The target is the Ubiquitin-like domain-containing protein from Diploscapter pachys.

Target sequence: MRLNSFVKLLVSFCIVGVQYSEGLRSLNLRGIKRDFYFTTDKTVSELKWKLAELGEGSPTGIFLIFGREKLTDDRTLDSYGITKDSLIYVVERNLLH

Starting binder sequence: EEEEEEELEEELEELEREMLLDIKEARKLPKKKGKSVLADLVKRFMNVVIRLRAKLPSSPMSRPLVKKYRRVVQNINQLFIEAWEAIEEQ

The predicted pose of the binder on its target:
Amino acid sequence: MRLNSFVKLLVSFCIVGVQYSEGLRSLNLRGIKRDFYFTTDKTVSELKWKLAELGEGSPTGIFLIFGREKLTDDRTLDSYGITKDSLIYVVERNLLH
Amino acid sequence: EEEEEEELEEELEELEREMLLDIKEARKLPKKKGKSVLADLVKRFMNVVIRLRAKLPSSPMSRPLVKKYRRVVQNINQLFIEAWEAIEEQ
């Protein structure tokens, strides 16, 4: 019983660990790729704040592209079909030197 | 290599010319289609920019090419922002 539970826990951890390591990804115009954990039930505004925390600058100074859409602040990432292997393009409104 | 730098400079000039034209044409489209085309253009632009950035030399003698790369990228980025705002005002 306990050994089977331990093995099941290890297998679950390995599966979760693999999925977790691939997280949400971003790419900006300077070629900087970021791979980070972020749940897709959050809004685009929350993602912009996370990207600012990671170094993308002000949330109001960027906009995001996924697929053929420019993401709007008040929608969730889920509503755009964004998942943990999605690539988000980050565009700076003012590409400062 | 000097030959690779000349090729890169030509690629930068072609990128700028192509993006200027494509963005200009996208601005003429109806709002919904124009936004879709612009988003597609941004992705194409970013993929090319990243590929060209990887080819940038690190030599101090190549500083003019690096400055040109940054200027071209900055100019096109500004055109996207302006095009997006113009389409939103439709």

None of these binders has been made or tested, so every structure and every effect on binding is a prediction.

What happens if the binder's Lys43, in helix 2, goes to Arg and Gln74, in helix 3, to Val?

Prediction: The variant is expected to be a weaker binder than the starting design. One replacement keeps a positive charge and the other removes a polar group, but neither design is placed reliably on the target, so contacts cannot explain the difference.

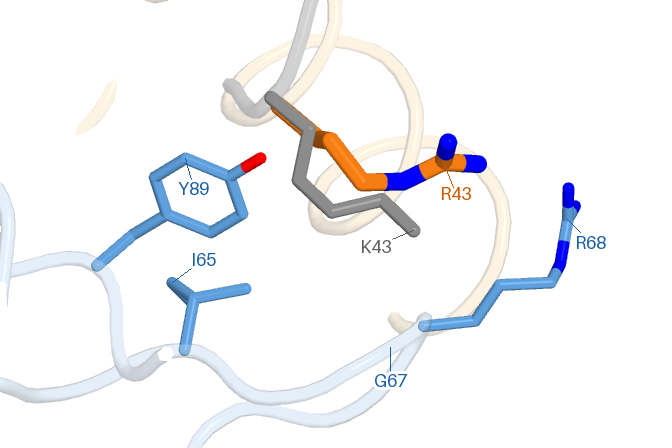
Lys43 to Arg near the target's Ile65, Gly67, Arg68 and Tyr89, with the old side chain gray, the new one orange and target residues blue. The close-ups each come from a single predicted structure, whose polar contacts are dashed; some don't hold up in repeat predictions, and the text doesn't count them.

How does the binder fare with Val42 to Ser in helix 2 and Asn77 to Asp in helix 3?

Prediction: It comes out behind the start. The pair trades a hydrophobic side chain for a hydroxyl and adds a negative charge, and the binding position remains uncertain.

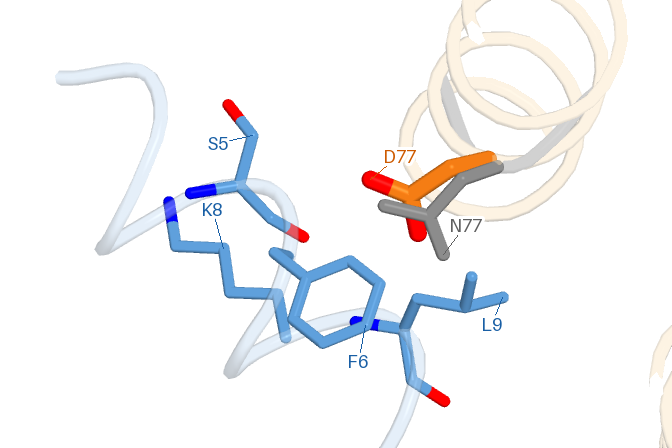
Asn77 to Asp with the target's Ser5, Phe6, Lys8 and Leu9, the old binder overlaid on the new pose.

What about two aromatic rings in helix 2, from Lys35 to Tyr and Lys43 to Phe?

Prediction: Modelled affinity is lower than at the start. Rings offer more surface to bury than lysines, but no dependable interface forms around them.

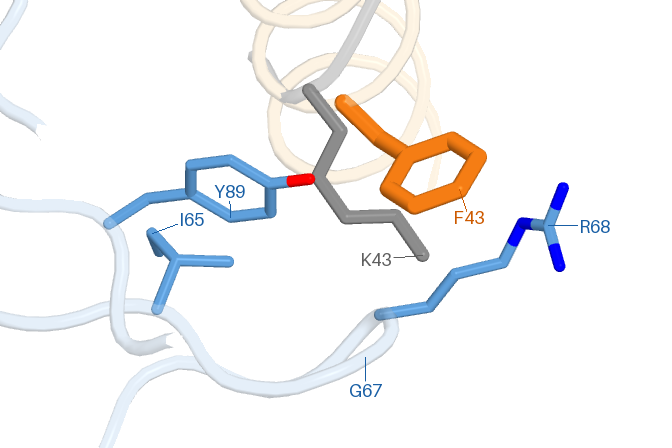
Lys43 to Phe beside the target's Ile65, Gly67, Arg68 and Tyr89.

What follows from Phe45 to Leu in helix 2 together with Val73 to Pro in helix 3?

Prediction: The variant is about level with the start. Proline usually disturbs a helix, but with neither design convincingly docked, the tie says little about what these positions tolerate.

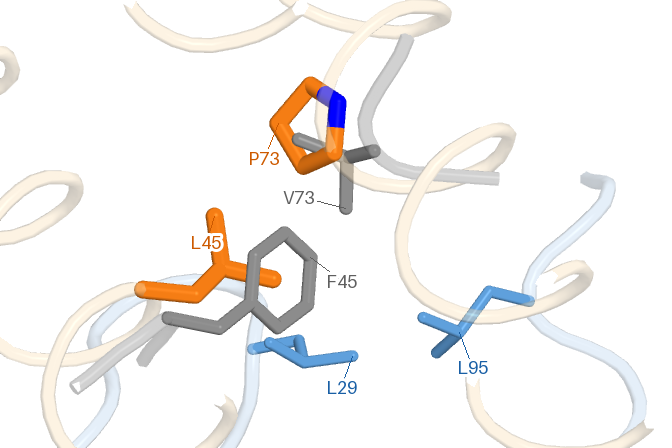
Phe45 to Leu and Val73 to Pro, with the target's Leu29 and Leu95.

What is the effect of Lys43 to Ala in helix 2 and Asn77 to His in helix 3?

Prediction: The variant falls behind the start. It loses a long, charged side chain and gains a polar ring, and without a settled binding position neither can be blamed.

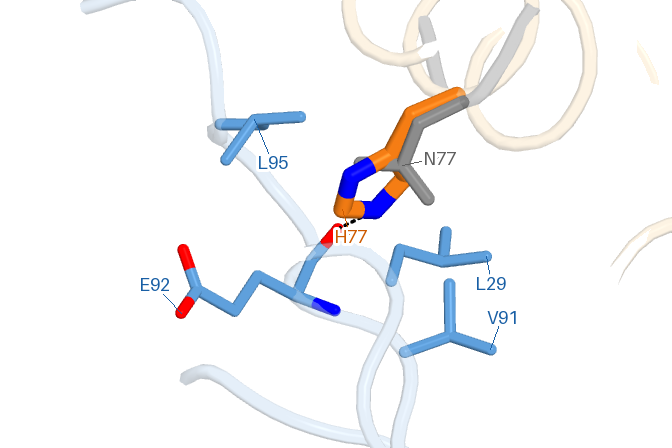
Asn77 to His with the target's Leu29, Val91, Glu92 and Leu95, the old binder overlaid on the new pose.

How do Arg53 to Leu in helix 2 and Ile81 to Val in helix 3 affect the binder?

Prediction: Computed affinity is lower. A positive charge goes and a hydrophobic side chain shortens, with no trustworthy contacts to show why that matters. The starting sequence is still the working design.

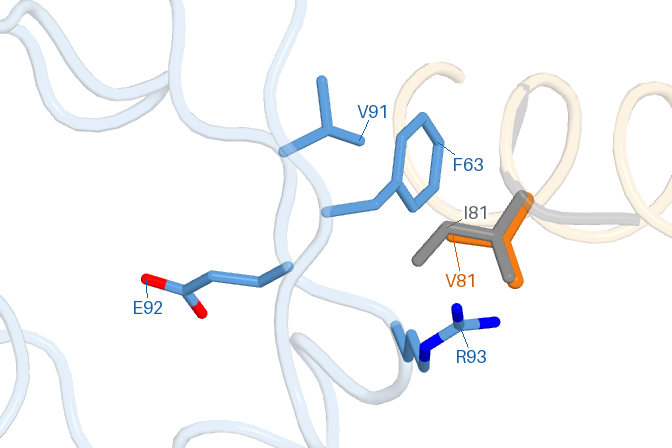
Ile81 to Val with the target's Phe63, Val91, Glu92 and Arg93, the old binder overlaid on the new pose.

What if two rings in helix 3 are replaced, Phe80 to Leu and Trp84 to Tyr?

Prediction: The variant is expected to be a far stronger binder, and it becomes the working design. It now takes up a defined position, with Tyr84 lying against the target's Phe63 and Lys70. A tyrosine ring suits both an aromatic neighbor and the hydrocarbon stem of a lysine. Leu80 makes no consistent contact with the target, though it might alter how the binder's helices fit together. Since the replacements arrive as a pair, they share the credit.

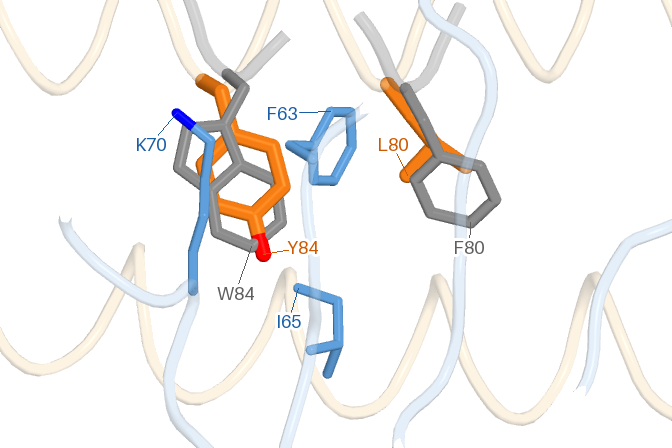
Trp84 to Tyr and Phe80 to Leu, with the target's Phe63, Ile65 and Lys70.

What does one extra carbon do in helix 2, with Val42 to Ile?

Prediction: The modelled interface improves greatly, and Ile42 joins the working design. Valine only grazes the target's Ile65 and Val91, whereas isoleucine rests against Phe63 and Ile65 on the target's strands. The longer side chain probably fills space over this hydrophobic patch and seats the binder better. Two salt bridges also appear along helix 3, from the binder's Glu85 to the target's Arg93 and from its Glu88 to the target's Lys70.

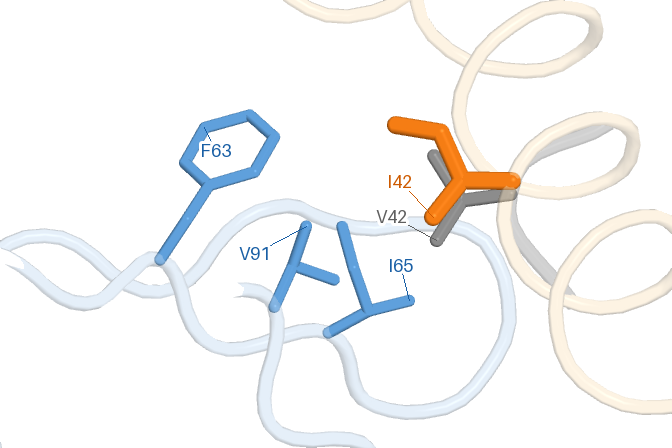
Val42 to Ile beside the target's Phe63, Ile65 and Val91.

One turn along helix 2, what comes of Phe45 to Ile?

Prediction: Modelled affinity is much lower, and Phe45 stays. The ring covers the target's Leu29, a loop residue, and with isoleucine the binder no longer docks reliably. Both side chains are hydrophobic, so this interface probably depends on the ring's reach or flat shape.

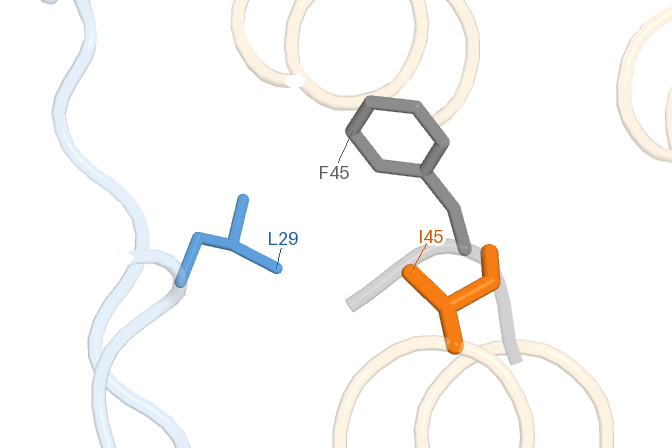
Phe45 to Ile next to the target's Leu29.

How does the binder respond to Ala39 to Lys, also in helix 2?

Prediction: It comes out far behind the working design. Ala39 fits against the target's Ile65 and Arg68, while the lysine variant has no clear place on the target. A long, positive side chain probably crowds a spot that suits a methyl group, and it may also repel that arginine.

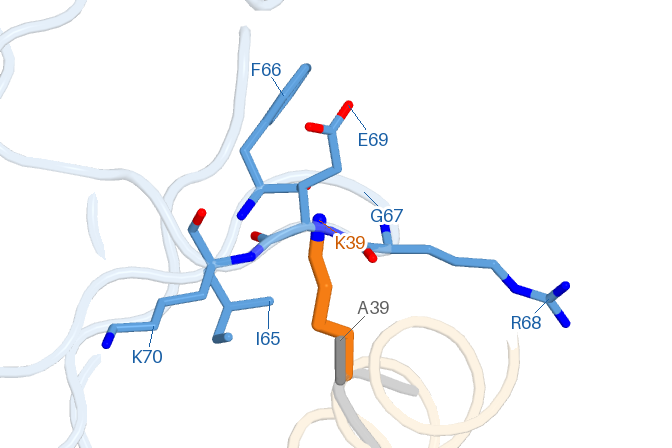
Ala39 to Lys beside the target's Ile65, Phe66, Gly67 and Arg68, the variant overlaid on the earlier design's pose.

What happens when helix 2 takes Lys43 to Tyr, Phe45 to Lys, Asn47 to Asp and Ile50 to Phe at once?

Prediction: This is expected to be a much weaker binder, and its binding position becomes uncertain. In the working design, Lys43 lies along the target's Ile65 and Tyr89 and donates a hydrogen bond to the backbone of the target's Gly67. Phe45 covers the target's Leu29, Asn47 brushes its Leu27 and Tyr89, and Ile50 meets its Leu27, Leu29 and Gly31. The variant brings two charges to this largely hydrophobic surface and moves the bulky rings to new places. Losing Phe45 could be enough, but the four effects cannot be separated.

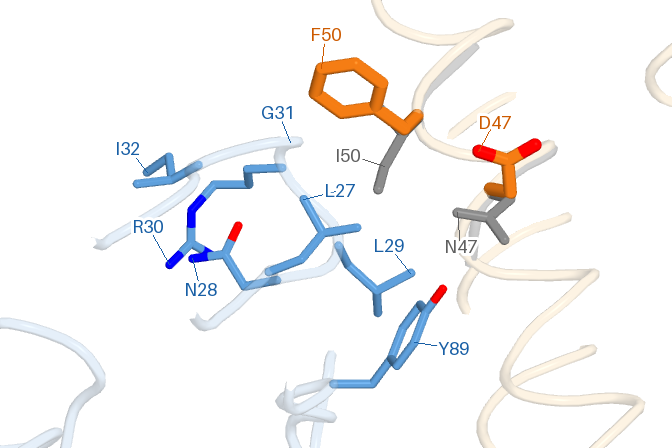
Ile50 to Phe and Asn47 to Asp near the target's Leu27, Leu29, Gly31 and Tyr89, the variant overlaid on the earlier design's pose.

What if two long side chains in helix 2 are trimmed, Lys43 to Ala and Met46 to Ala?

Prediction: The modelled interface deteriorates, and the pair is not kept. Ala43 still touches the target's Tyr89 but gives up the contact with Ile65 and the hydrogen bond to Gly67. Ala46 meets the target's Leu27 and Tyr89, where methionine met Asn28, Leu29 and Tyr89.

Neighboring contacts shift too. The binder's Val49 and Ile50 leave the target's Leu29, and Arg53 leaves the target's Arg30, which Val49 now touches. The binder's Ser36 gains a hydrogen bond to the target's Arg68, and Ile42 reaches the target's Val91. The lost lysine contacts are a plausible cost, though not an isolated one.

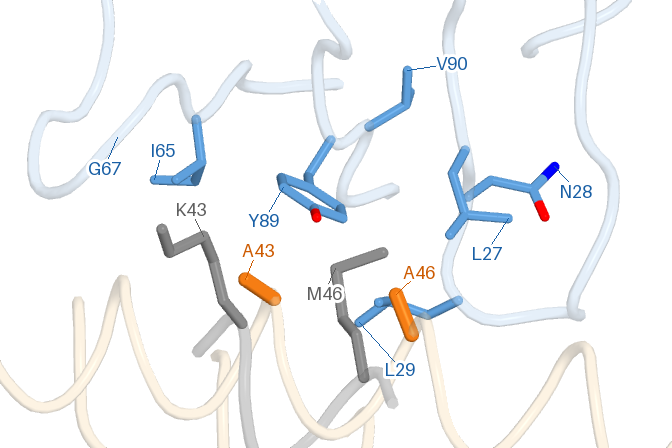
Met46 to Ala and Lys43 to Ala, with the target's Leu27, Asn28, Leu29, Ile65, Gly67 and Tyr89.

Where do Ser36 to Asn and Lys43 to His, both in helix 2, leave the binder?

Prediction: They leave it far behind, without a dependable binding position. Ser36 sits against the target's Arg68, where asparagine would need more room. Histidine is shorter and stiffer than lysine and may be unable to span the target's Ile65 and Tyr89 while reaching its Gly67. Either replacement could be responsible.

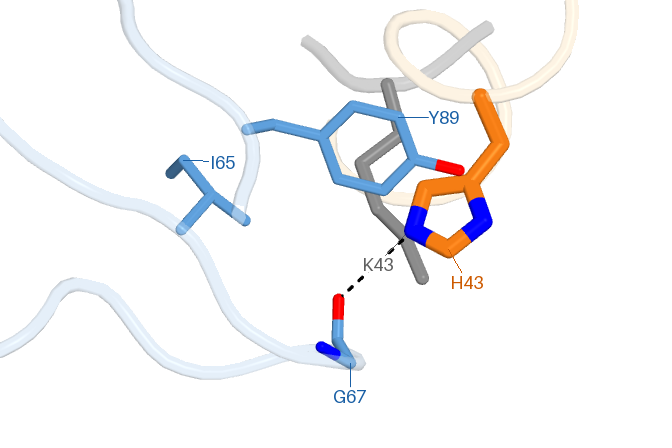
Lys43 to His near the target's Ile65, Gly67 and Tyr89.

What is the result of Phe45 to Arg in helix 2 with Glu88 to Asp in helix 3?

Prediction: Computed affinity is far lower, and the docking is again unreliable. Arginine puts a charge where a ring covers the target's Leu29, which is likely to be costly. Aspartate keeps the charge of Glu88 but is one carbon shorter, which may strain the salt bridge to the target's Lys70. The working design keeps both original residues.

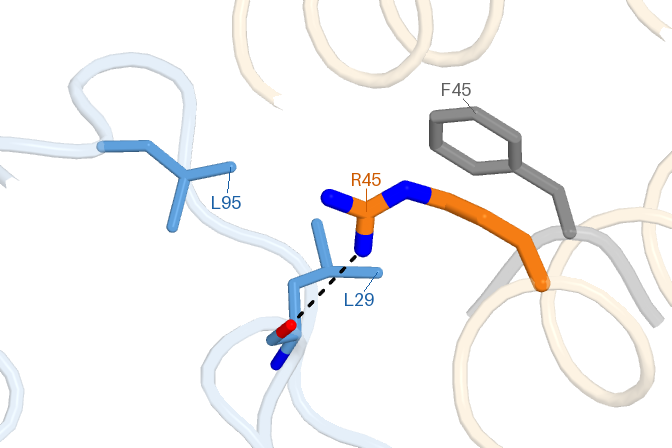
Phe45 to Arg, with the target's Leu29 and Leu95.

How does helix 2 take to Lys35 to Leu and Asn47 to His?

Prediction: The variant comes out ahead and becomes the working design. Asn47 makes only glancing contact with the target's Leu27 and Tyr89, while His47 presses against Tyr89 and forms a hydrogen bond with it. A polar ring is a natural partner for tyrosine, since it offers both a flat surface and hydrogen-bonding atoms. Leu35, like the lysine before it, only skims the target's Arg68, although the binder's Ser36 gains a hydrogen bond to that arginine. His47 is the more visible explanation, but Leu35 may contribute.

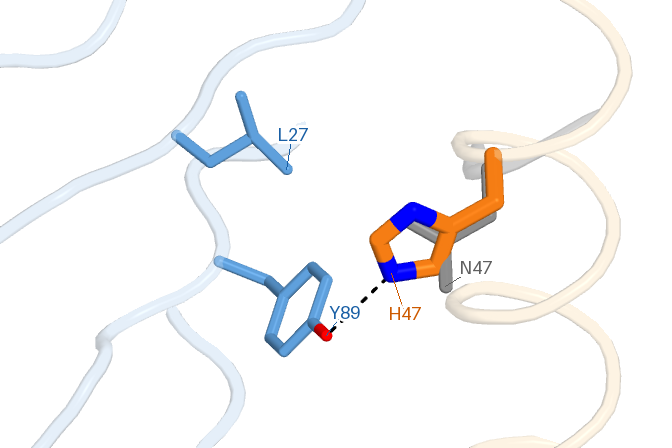
Asn47 to His beside the target's Leu27 and Tyr89.

What comes of combining Met46 to Ala, Ile50 to Ser and Lys55 to Val in helix 2 with Asn77 to His in helix 3?

Prediction: Modelled affinity is higher, and all four replacements are carried forward. Ala46 again exchanges the target's Asn28 and Leu29 for Leu27 while keeping Tyr89. Ser50 stays against the target's Gly31 but lets go of Leu27, which the binder's His47 now reaches. His77 preserves asparagine's contact with the target's Leu95 and its hydrogen bond to the backbone of Glu92, and adds contact with Leu29. Position 55 has no lasting contact with the target in either form.

Nearby, the binder's Ile42 gains the target's Val91, and Val49 moves from the target's Leu29 to Arg30. The binder's Arg53 and Gln74 lose touch with the target's Arg30 and Leu95, respectively. Smaller side chains may let helix 2 settle differently while His77 helps cover the target's Leu29, but no single replacement can take the credit. Ala46 and His77 have each appeared in a variant that came out behind, both times alongside Ala43, so the accompanying residues appear to matter.

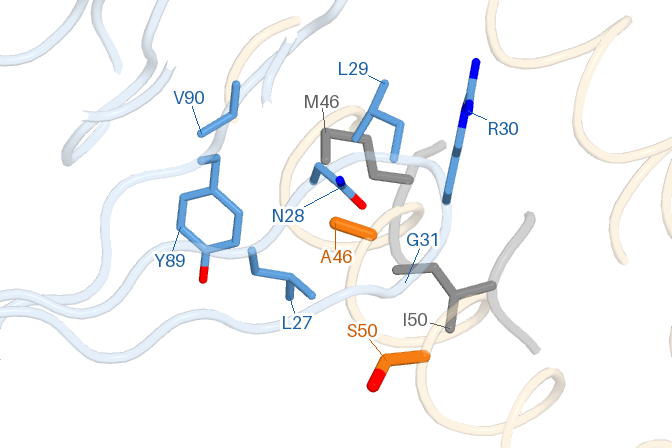
Met46 to Ala and Ile50 to Ser, with the target's Leu27, Asn28, Leu29, Arg30, Gly31 and Tyr89.

What if helix 3 has its tyrosine in another place, through Gln78 to Tyr and Tyr84 to Gln?

Prediction: Computed affinity is about the same, and the working design stands. Tyr78 touches the target's Leu95 more lightly than glutamine does. Gln84 keeps the target's Phe63 but loses Ile65 and Lys70, and the salt bridge between the binder's Glu85 and the target's Arg93 disappears. The binder's Ile81 does gain contact with the target's Phe63, yet the contacts do not fully explain why so many losses cost so little.

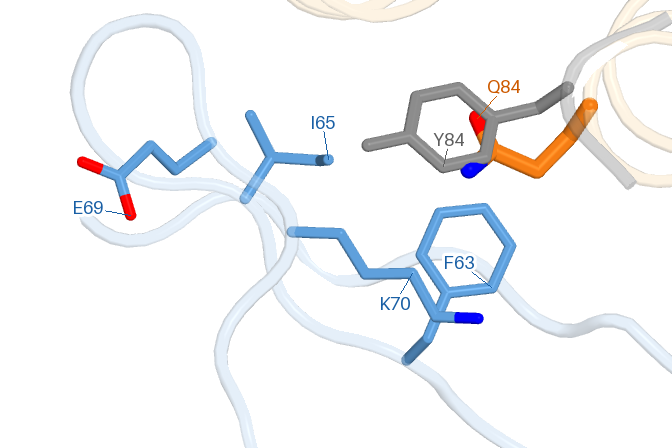
Tyr84 to Gln beside the target's Phe63, Ile65, Glu69 and Lys70.

What do Glu11 to Ala in helix 1 and Ser58 to Gln in a binder loop do?

Prediction: The variant draws level with the working design and is not adopted. Neither position engages the target consistently, before or after, which probably explains why these changes of charge and size matter so little.

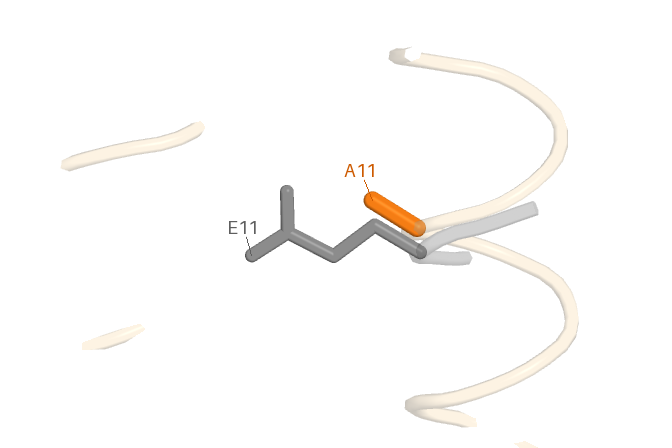
Glu11 to Ala, with no target residue close enough to be drawn.

How does the binder fare with Glu18 to Asp in helix 1 and Val37 to Thr in helix 2?

Prediction: The modelled interface is essentially unchanged, and the working design is retained. Position 18 has no regular partner on the target with either acid. Threonine is close to valine in shape and makes the same faint contact with the target's Arg68.

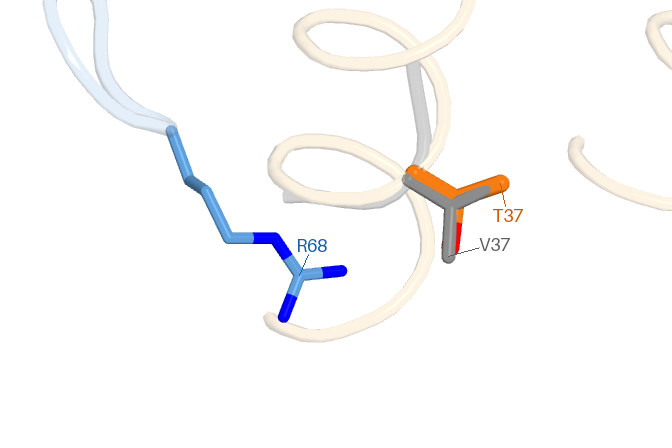
Val37 to Thr near the target's Arg68.

The best design overall carries Lys35 to Leu, Val42 to Ile, Met46 to Ala, Asn47 to His, Ile50 to Ser, Lys55 to Val, Asn77 to His, Phe80 to Leu and Trp84 to Tyr. It is predicted to bind far more strongly than the starting design, through a confidently modelled interface.

Final binder sequence: EEEEEEELEEELEELEREMLLDIKEARKLPKKKGLSVLADLIKRFAHVVSRLRAVLPSSPMSRPLVKKYRRVVQNIHQLLIEAYEAIEEQ

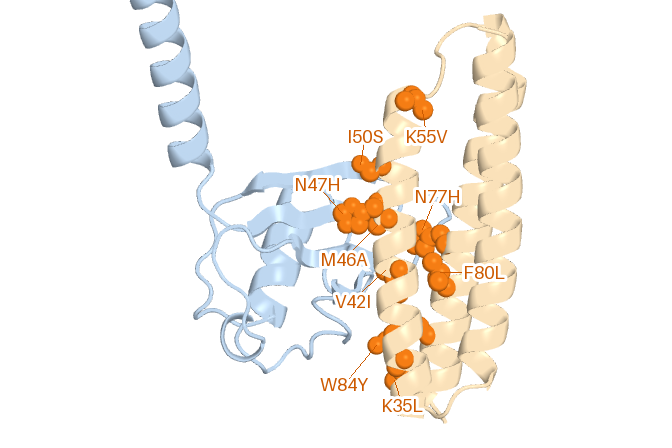
The whole final complex, with the target pale blue, the binder pale orange and the side chains that differ from the start as orange spheres.

Against this target, the predictions favor two helices with closely fitted side chains over a hydrophobic surface formed by the target's Leu27, Leu29, Phe63, Ile65, Tyr89 and Val91. The clearest preferences are in helix 2 of the binder: isoleucine at 42 against the target's Phe63 and Ile65, phenylalanine at 45 over its Leu29, and a small alanine at 39 beside its Ile65 and Arg68. Evidence from combined replacements supports a long, flexible lysine at 43 reaching the target's Gly67 backbone, histidine at 47 pairing with its Tyr89, and small residues at 46 and 50 together with histidine at 77.

In helix 3, the binder's Ile81 lies against the target's Val91, Arg93 and Leu95, and Tyr84 against its Phe63, Ile65 and Lys70, although glutamine at 84 does about as well when paired with Tyr78. Around the edge, the favored design answers the target's positive residues with acids, setting Asp40 against Arg68, Glu85 against Arg93 and Glu88 against Lys70, though none of these salt bridges is tested alone. The predictions argue against a long, positive side chain at 39, against giving up the ring at 45 once the interface has formed, and, less directly, against replacing Lys43. They suggest little to gain from positions that stay clear of the target, such as 11, 18 and 58.